# Shaping a minibinder for a parabasalid EF hand protein

The target is an EF hand family protein from Parabasalia, possibly a single domain of it. The site lies in the C-terminal half of the chain, where helices form a nonpolar surface edged with glutamates. A minibinder of 74 residues lays two helices against it.

Target sequence: MSQEPVKEIHEVFKDMDQNGDGFIDPEDLKICMNTLGFEFNAAEIQHLVMELDPENTGKIDMQHFSEFIRSKMTERDHIEEIQMAFQMLDIDKKGKITFSDLKKVAKELGENITDQELHEMINEADTDNDGEISFEEFVALIKTAAPNL

Starting binder: RRRRRIRALLLLFRLLFRLIIKILREIAEEKDDEEREELIEKAERLAQVFEIIADFFIYDFEKSEERRERRERQ

A model of the two together, with the target as the first chain:
């Protein structure tokens, strides 16, 4: 699965790189994204152009494009696995991961994580400051591990 | 902020590793072939989340080494 998308990404970029210099322009970016199965509106494309071409050179190289696309494919392909990991940590099945849940998991599994460390983990993930980790917050924490997501 | 985020990811990494170990023990004890296959699939799917986090640590280490090497050449 992961190896086939890499070949497809390179082929799509190569087809749009008419000069063979390893660059495409921002208008071609939308076509490449659509060919790879992504649907972005004009505002989303503008943000991608700014991220991939921050100096506004009018050129997007294959390496930056490929890294971005691989990140987006990883996000799309792994949401079910992330949901399962979340559900396994949500011991009480409240729909959120609590300090009590994390403490139970750590103790049951013989992991020596202190209460302070567990609170630090929750505080880092908890963007709405309710003291618990929602699924959205859990996904956001994992996305920092895959910065191209 | 970055250090705290890395530490949170490390703690999650440790918890996920132990969850995978727990499932492996359940696989070893399960005698029903259908139930065992479901546990194997669960372990494989959980391992993908583990790999995402592991890949981050590898990427972060490689970028740190590249910065160190550039400084040493200068």

Every structure and binding effect here is a computational prediction, with no laboratory measurement behind it. Each mutant is compared with the parent sequence, the best design up to that point.

## The contact faces of the two helices

Would you expect glutamate in place of Leu11, aspartate in place of Arg45 and leucine in place of Phe56 to loosen this binder's hold? Yes, the predicted hold loosens greatly, and no reliable pose emerges. In the parent, Leu11 lies against target Ile113, Glu117 and Met121, Arg45 against Glu81 and Met84, and Phe56 against Ala145. Both new acids would face glutamates, so repulsion is plausible, though no replacement is isolated.

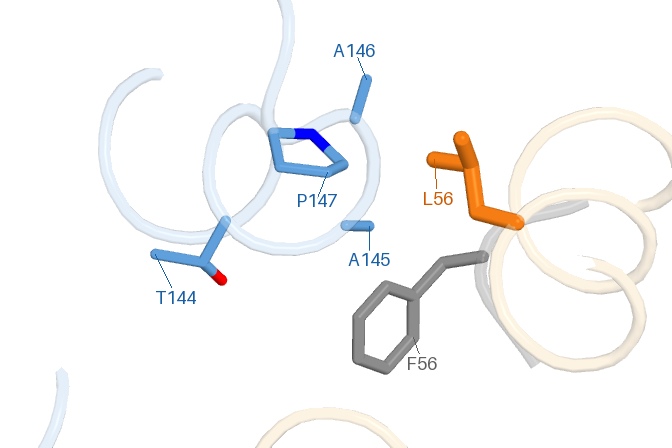
Leucine in place of Phe56, overlaid on the earlier pose near target Thr144 to Pro147, with the old side chain gray, the new orange and target residues blue. Dashes in these pictures mark polar contacts in a single prediction; the text goes by what most predictions agree on, which may be fewer bonds.

Would the binder bind better or worse with serine in place of Leu46 and tyrosine in place of Phe56? Worse, by prediction, with its placement uncertain. Leu46 covers target Ala85 and Met88, a greasy patch that small, polar serine would probably fill poorly. The tyrosine may contribute too.

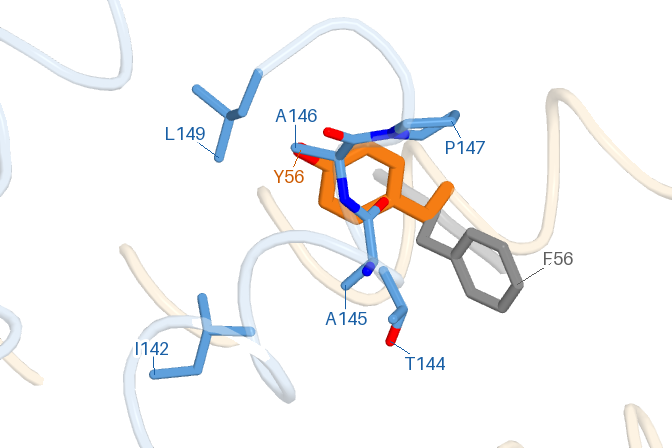
Tyrosine in place of Phe56, overlaid on the earlier pose near target Ile142, Thr144 and Ala145.

What verdict would you give asparagine in place of Arg1, glutamate in place of Arg5 and tyrosine in place of Phe56? Unfavourable; predicted binding goes down, without a dependable pose. Arg1 only grazes target Glu124, but Arg5 forms a salt bridge with it, so glutamate there could turn attraction into repulsion.

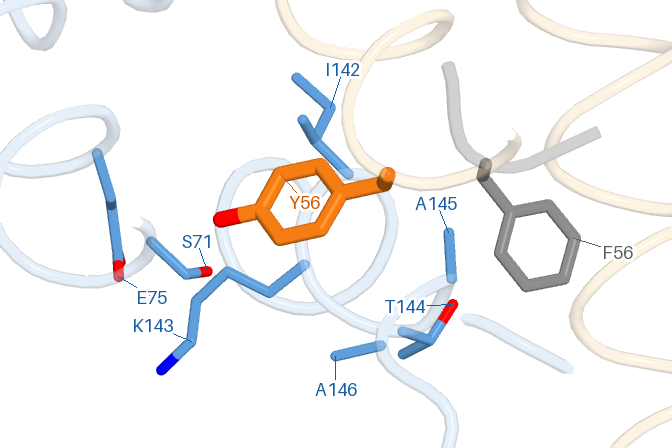
Tyrosine in place of Phe56, with target residues including Ile142 to Ala146.

## The binder's N-terminal end

Would you expect tyrosine in place of Arg5 and leucine in place of Lys42 to weaken the grip? Yes, the modelled grip is far weaker, and the complex is unresolved. Tyrosine cannot keep the salt bridge to target Glu124, while branched leucine may fit differently from flexible lysine on target Met84 and Met88. Either could be responsible.

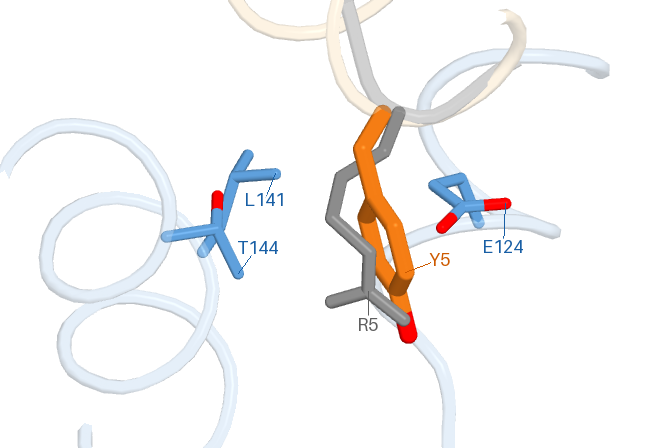
Tyrosine in place of Arg5, overlaid on the earlier pose beside target Glu124, Leu141 and Thr144.

Is binding better or worse with leucine in place of Ala8? Worse, the prediction says, and no pose can be trusted. Ala8 nestles against target Met121 and Glu124. Its methyl group may be about all that fits where the helix comes this close.

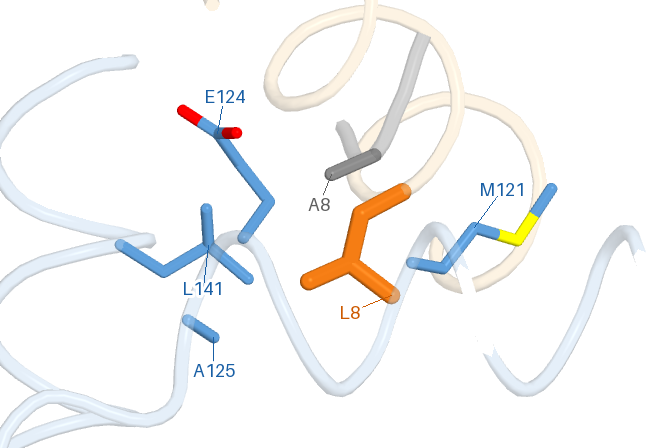
Leucine in place of Ala8, with target Met121, Glu124, Ala125 and Leu141.

How would you judge proline in place of Arg5? Favourable; computed binding goes up. The salt bridge to target Glu124 disappears, but proline still touches Glu124 and Thr144 and adds Leu141. Binder Ala8 also gains Leu141 and a backbone hydrogen bond to Glu124. Proline suits the entrance to a helix, and closer packing seems to outweigh the lost charge pair. This mutant becomes the parent sequence.

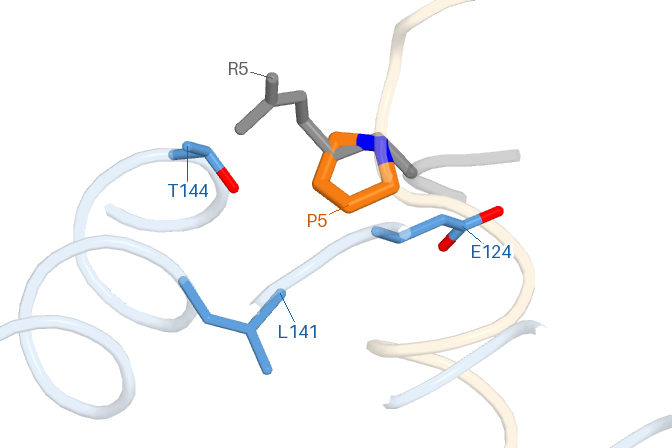
Proline in place of Arg5, with target Glu124, Leu141 and Thr144.

## The rim and the second helix

Should glycine in place of Arg18, glycine in place of Asp33 and serine in place of Arg45 loosen the hold? No, the predicted hold tightens. Position 18 loses its salt bridge to target Glu111, and position 45 its bridges to Glu80 and Glu81, though serine still meets Glu81 and Met84. Position 33 stays off the interface.

Elsewhere, binder Arg14 gains target Ile113, Leu19 gains Val105, and Val49 gains Ile142. Shedding long side chains may let the helices settle, but the credit cannot be divided. All three replacements enter the parent sequence.

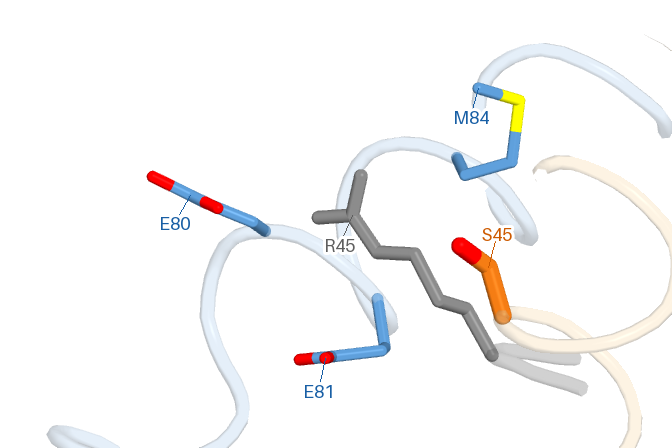
Serine in place of Arg45, with target Glu80, Glu81 and Met84.

Would the binder do better or worse with asparagine in place of Arg7 and methionine in place of Ile52? Worse, according to the model. Asn7 keeps the backbone hydrogen bond to target Glu124 and adds another bond and some packing. Met52 retains target His78 and Ile142 and reaches Leu149. These gains do not explain the decline, although removing a positive charge near an acidic rim might matter.

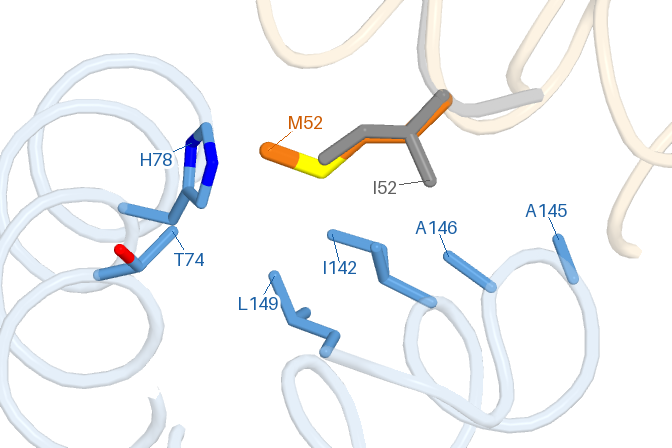
Methionine in place of Ile52, with target residues including His78, Ile142 and Leu149.

What is your verdict on alanine in place of Ile6, threonine in place of Ile53 and phenylalanine in place of Tyr59? Unfavourable; predicted binding drops sharply. All three original residues merely brush the target. Phe59 now rests on target Leu149, while binder Leu19 loses Val105. So little change hardly accounts for the drop; perhaps the isoleucines support the binder's own fold.

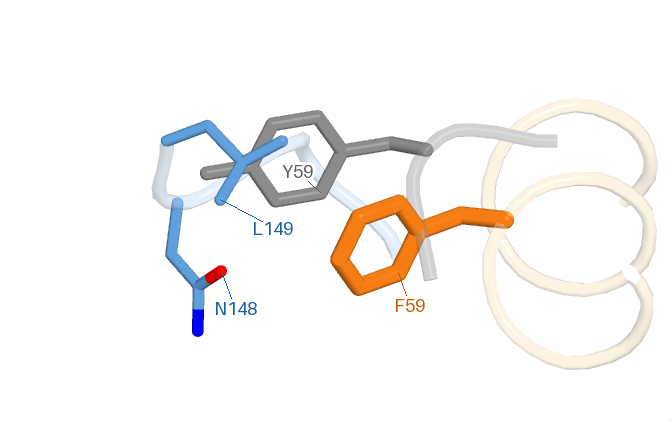
Phenylalanine in place of Tyr59, with target Asn148 and Leu149.

Would you expect tryptophan in place of Leu19, tyrosine in place of Ser45 and leucine in place of Val49 to loosen the hold? Yes, in the model it loosens. Trp19 adds target Met88 and Leu89 to Val105 and Leu109, and Tyr45 hydrogen-bonds to Glu80. Yet binder positions 49 and 52 both lose target Ile142, and Lys22 loses Leu109. Added bulk may prop the helices away from their seats.

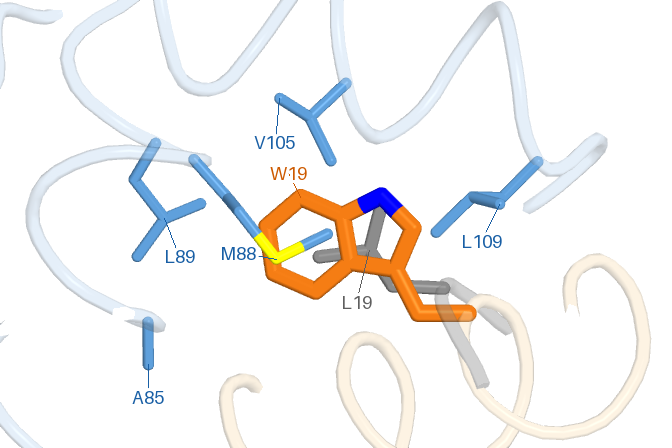
Tryptophan in place of Leu19, with target Ala85, Met88, Leu89, Val105 and Leu109.

Does binding get better or worse with valine in place of Gly18 and leucine in place of Tyr59? Worse, as computed. Valine packs on target Leu109, which glycine only skims, but binder Leu19 and Lys22 both lose that residue, despite other gains for Leu15 and Leu19. Leu59 has no lasting contact. Valine may be displacing its neighbours, though it is not tested alone.

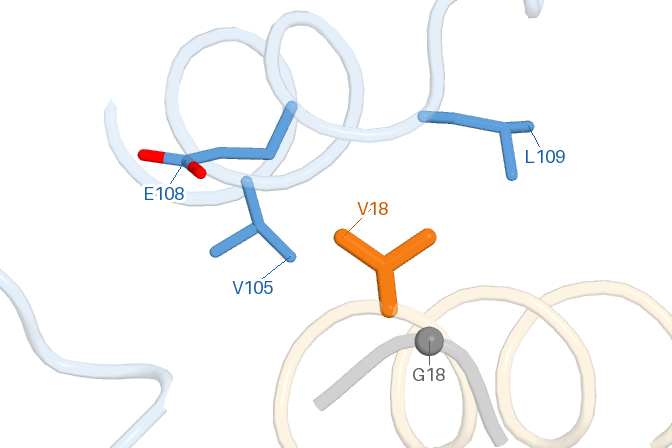
Valine in place of Gly18, with target Val105, Glu108 and Leu109.

## The nonpolar core and its border

How would you rate threonine in place of Leu11 and threonine in place of Ile52? Unfavourable; modelled binding falls and the pose shifts. Thr11 keeps target Met121 but loses Ile113 and Glu117. Thr52 gives up packing on His78 and Ile142 for glancing contacts. Threonine is probably too short and polar for at least one of these sites.

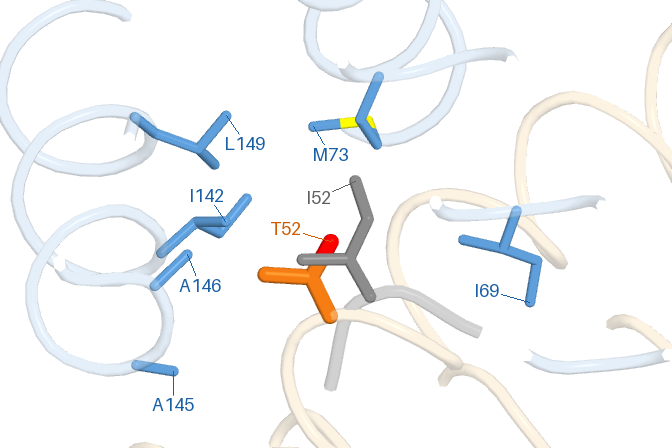
Threonine in place of Ile52, with the old binder overlaid on the new pose near target Ile142, Ala145 and Ala146.

Would arginine in place of Pro5, proline in place of Leu12 and tyrosine in place of Phe56 weaken the hold? Yes, the predicted loss is large, and no credible pose remains. Arginine undoes the earlier gain beside target Leu141. Leu12 sits on target Met121 and Phe138, and proline here, well inside the helix, would likely disrupt both backbone and packing.

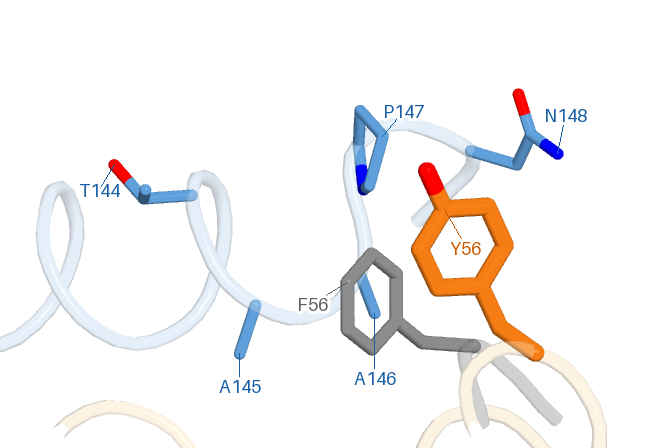
Tyrosine in place of Phe56, with target Thr144 to Asn148.

Would the binder bind better or worse with only tyrosine in place of Phe56? Neither; binding is predicted to be similar, and the parent keeps phenylalanine. Both rings lie on target Ala145, so the hydroxyl seems tolerated. That suggests the accompanying replacements drove the losses in earlier mutants carrying this tyrosine.

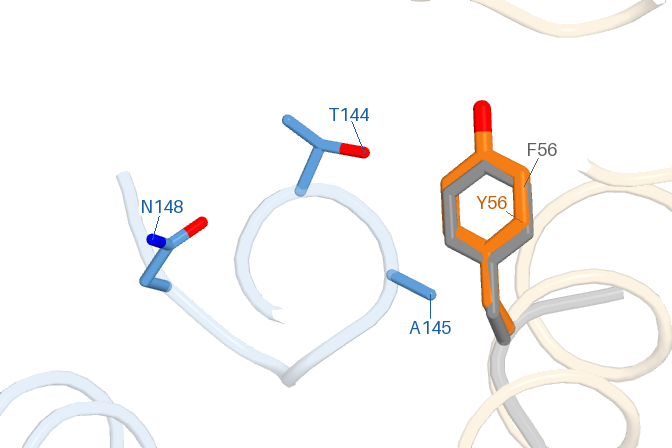
Tyrosine in place of Phe56, with target Thr144, Ala145 and Asn148.

What verdict would you give phenylalanine in place of Leu12? Unfavourable; predicted binding falls steeply. The ring keeps target Met121 and Phe138 and adds Leu89, Ile133 and Leu141. Binder Ile53 gains target Ile142, while Lys42 loses Met88. Touching more need not mean fitting better, and the rigid ring may crowd this pocket.

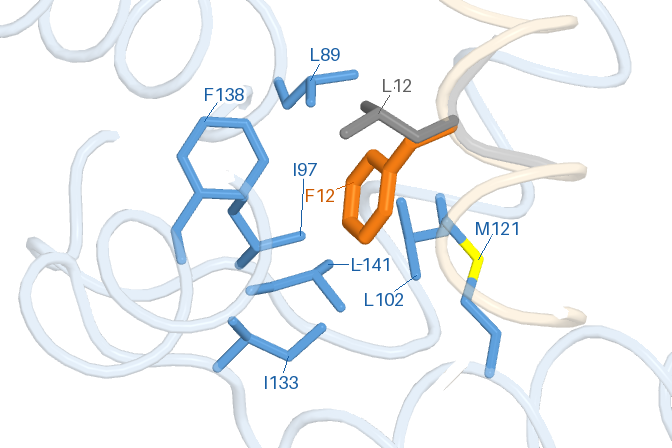
Phenylalanine in place of Leu12, with target residues including Leu89, Met121, Ile133 and Phe138.

Would you expect phenylalanine in place of Leu12, together with tyrosine in place of Lys22, to loosen the parent's hold? Yes, the computed hold loosens, though less drastically than with phenylalanine alone. Phe12 makes the same contacts as before. Tyr22 forfeits the salt bridge to target Glu108 and most packing on Glu108 and Leu109, and binder Arg14 loses Ile113. Nothing in these contacts explains the milder loss.

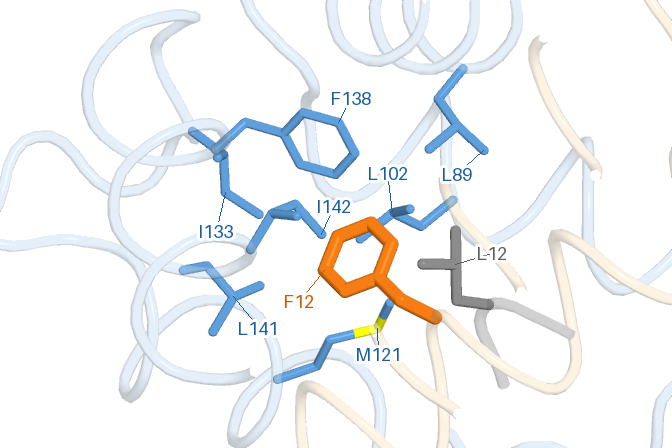
Phenylalanine in place of Leu12, with target residues including Met121, Phe138, Leu141 and Ile142.

Is the binder better or worse with threonine in place of Ser45, glutamate in place of Leu46 and isoleucine in place of Asp55? Far worse, by prediction, with no settled pose. Asp55 has no regular target partner, and threonine is a modest change beside target Glu81 and Met84. The likeliest cause is a charge forced onto target Ala85 and Met88, echoing the loss in the mutant with serine at 46.

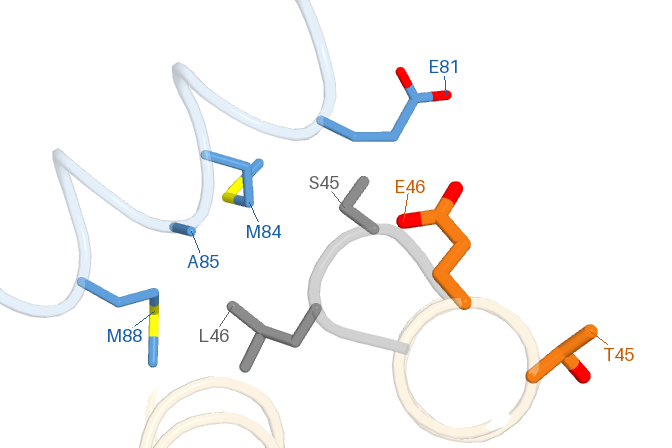
Glutamate in place of Leu46 and threonine in place of Ser45, overlaid on the earlier pose near target Glu81, Met84, Ala85 and Met88.

How would you judge glutamate in place of Leu9? Unfavourable; expected binding goes down greatly. Leucine covers target Leu141 and Ala145, whereas glutamate touches Thr144 and sits near the like charge of Glu124. Binder Pro5 also loses Leu141 and Thr144. Repulsion and lost nonpolar packing probably act together.

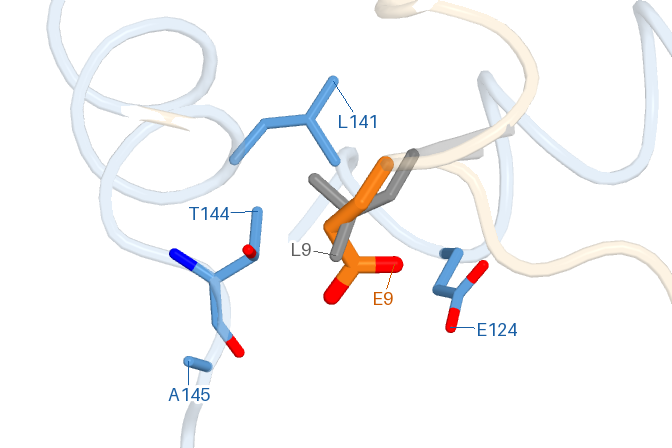
Glutamate in place of Leu9, with target Glu124, Leu141, Thr144 and Ala145.

Would you expect serine in place of Arg1 and serine in place of Gln48 to loosen the hold? No, the predicted hold tightens. Neither residue at position 1 engages the target steadily. Ser48 keeps the packing on target Glu81 and adds a hydrogen bond to it, a plausible but unisolated source of the gain. Both replacements are kept.

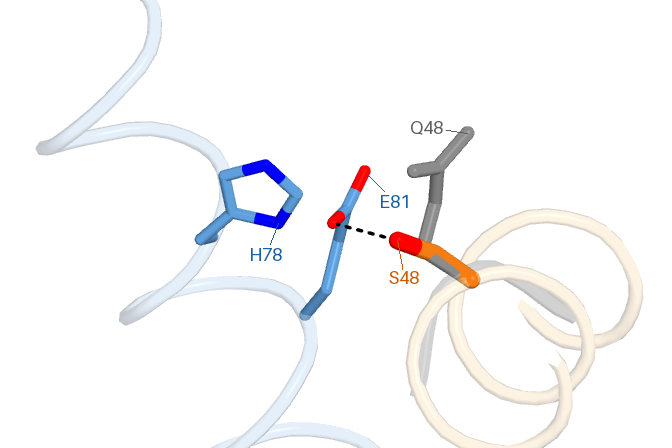
Serine in place of Gln48, with target His78 and Glu81.

## What this target wants from a binder

That mutant is the best design overall, with a confidently modelled interface and predicted binding far better than at the start. It carries Ser1, Pro5, Gly18, Gly33, Ser45 and Ser48.

Final binder: SRRRPIRALLLLFRLLFGLIIKILREIAEEKDGEEREELIEKAESLASVFEIIADFFIYDFEKSEERRERRERQ

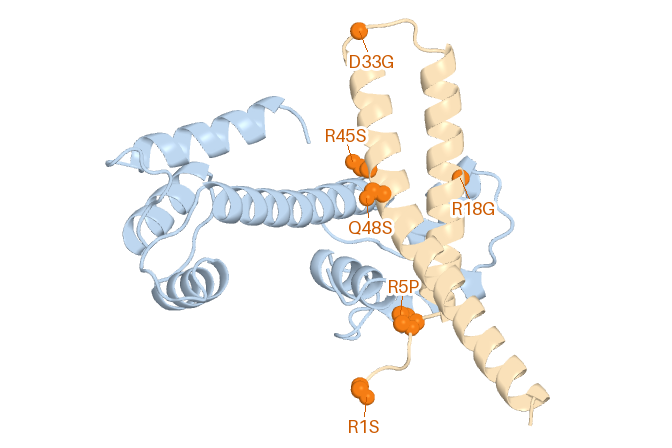
The final complex, with the target pale blue, the binder pale orange and side chains that differ from the start as orange spheres.

The predictions favor a nonpolar face of carefully matched size. On the first helix, that means Leu9 on target Leu141 and Ala145, Leu12 on Met121 and Phe138, and little Ala8 against Met121, with Pro5 leading in. Binder leucines 11, 15 and 19 extend this face across target Ile113, Ala106, Val105 and Leu109. On the second helix, Leu46 covers target Ala85 and Met88, Val49 and Ile52 meet Ile142, and either phenylalanine or tyrosine at 56 serves against Ala145.

At the rim, the best design keeps salt bridges from binder Arg7, Arg14 and Lys22 to target Glu120, Glu111 and Glu108. Elsewhere the predictions favor compact residues at binder positions 18, 45 and 48, though these arrive only in combinations. They argue against acids near the target's glutamates, polar residues on the nonpolar face, proline at 12, and extra bulk at 8 or 12, even when it adds contacts.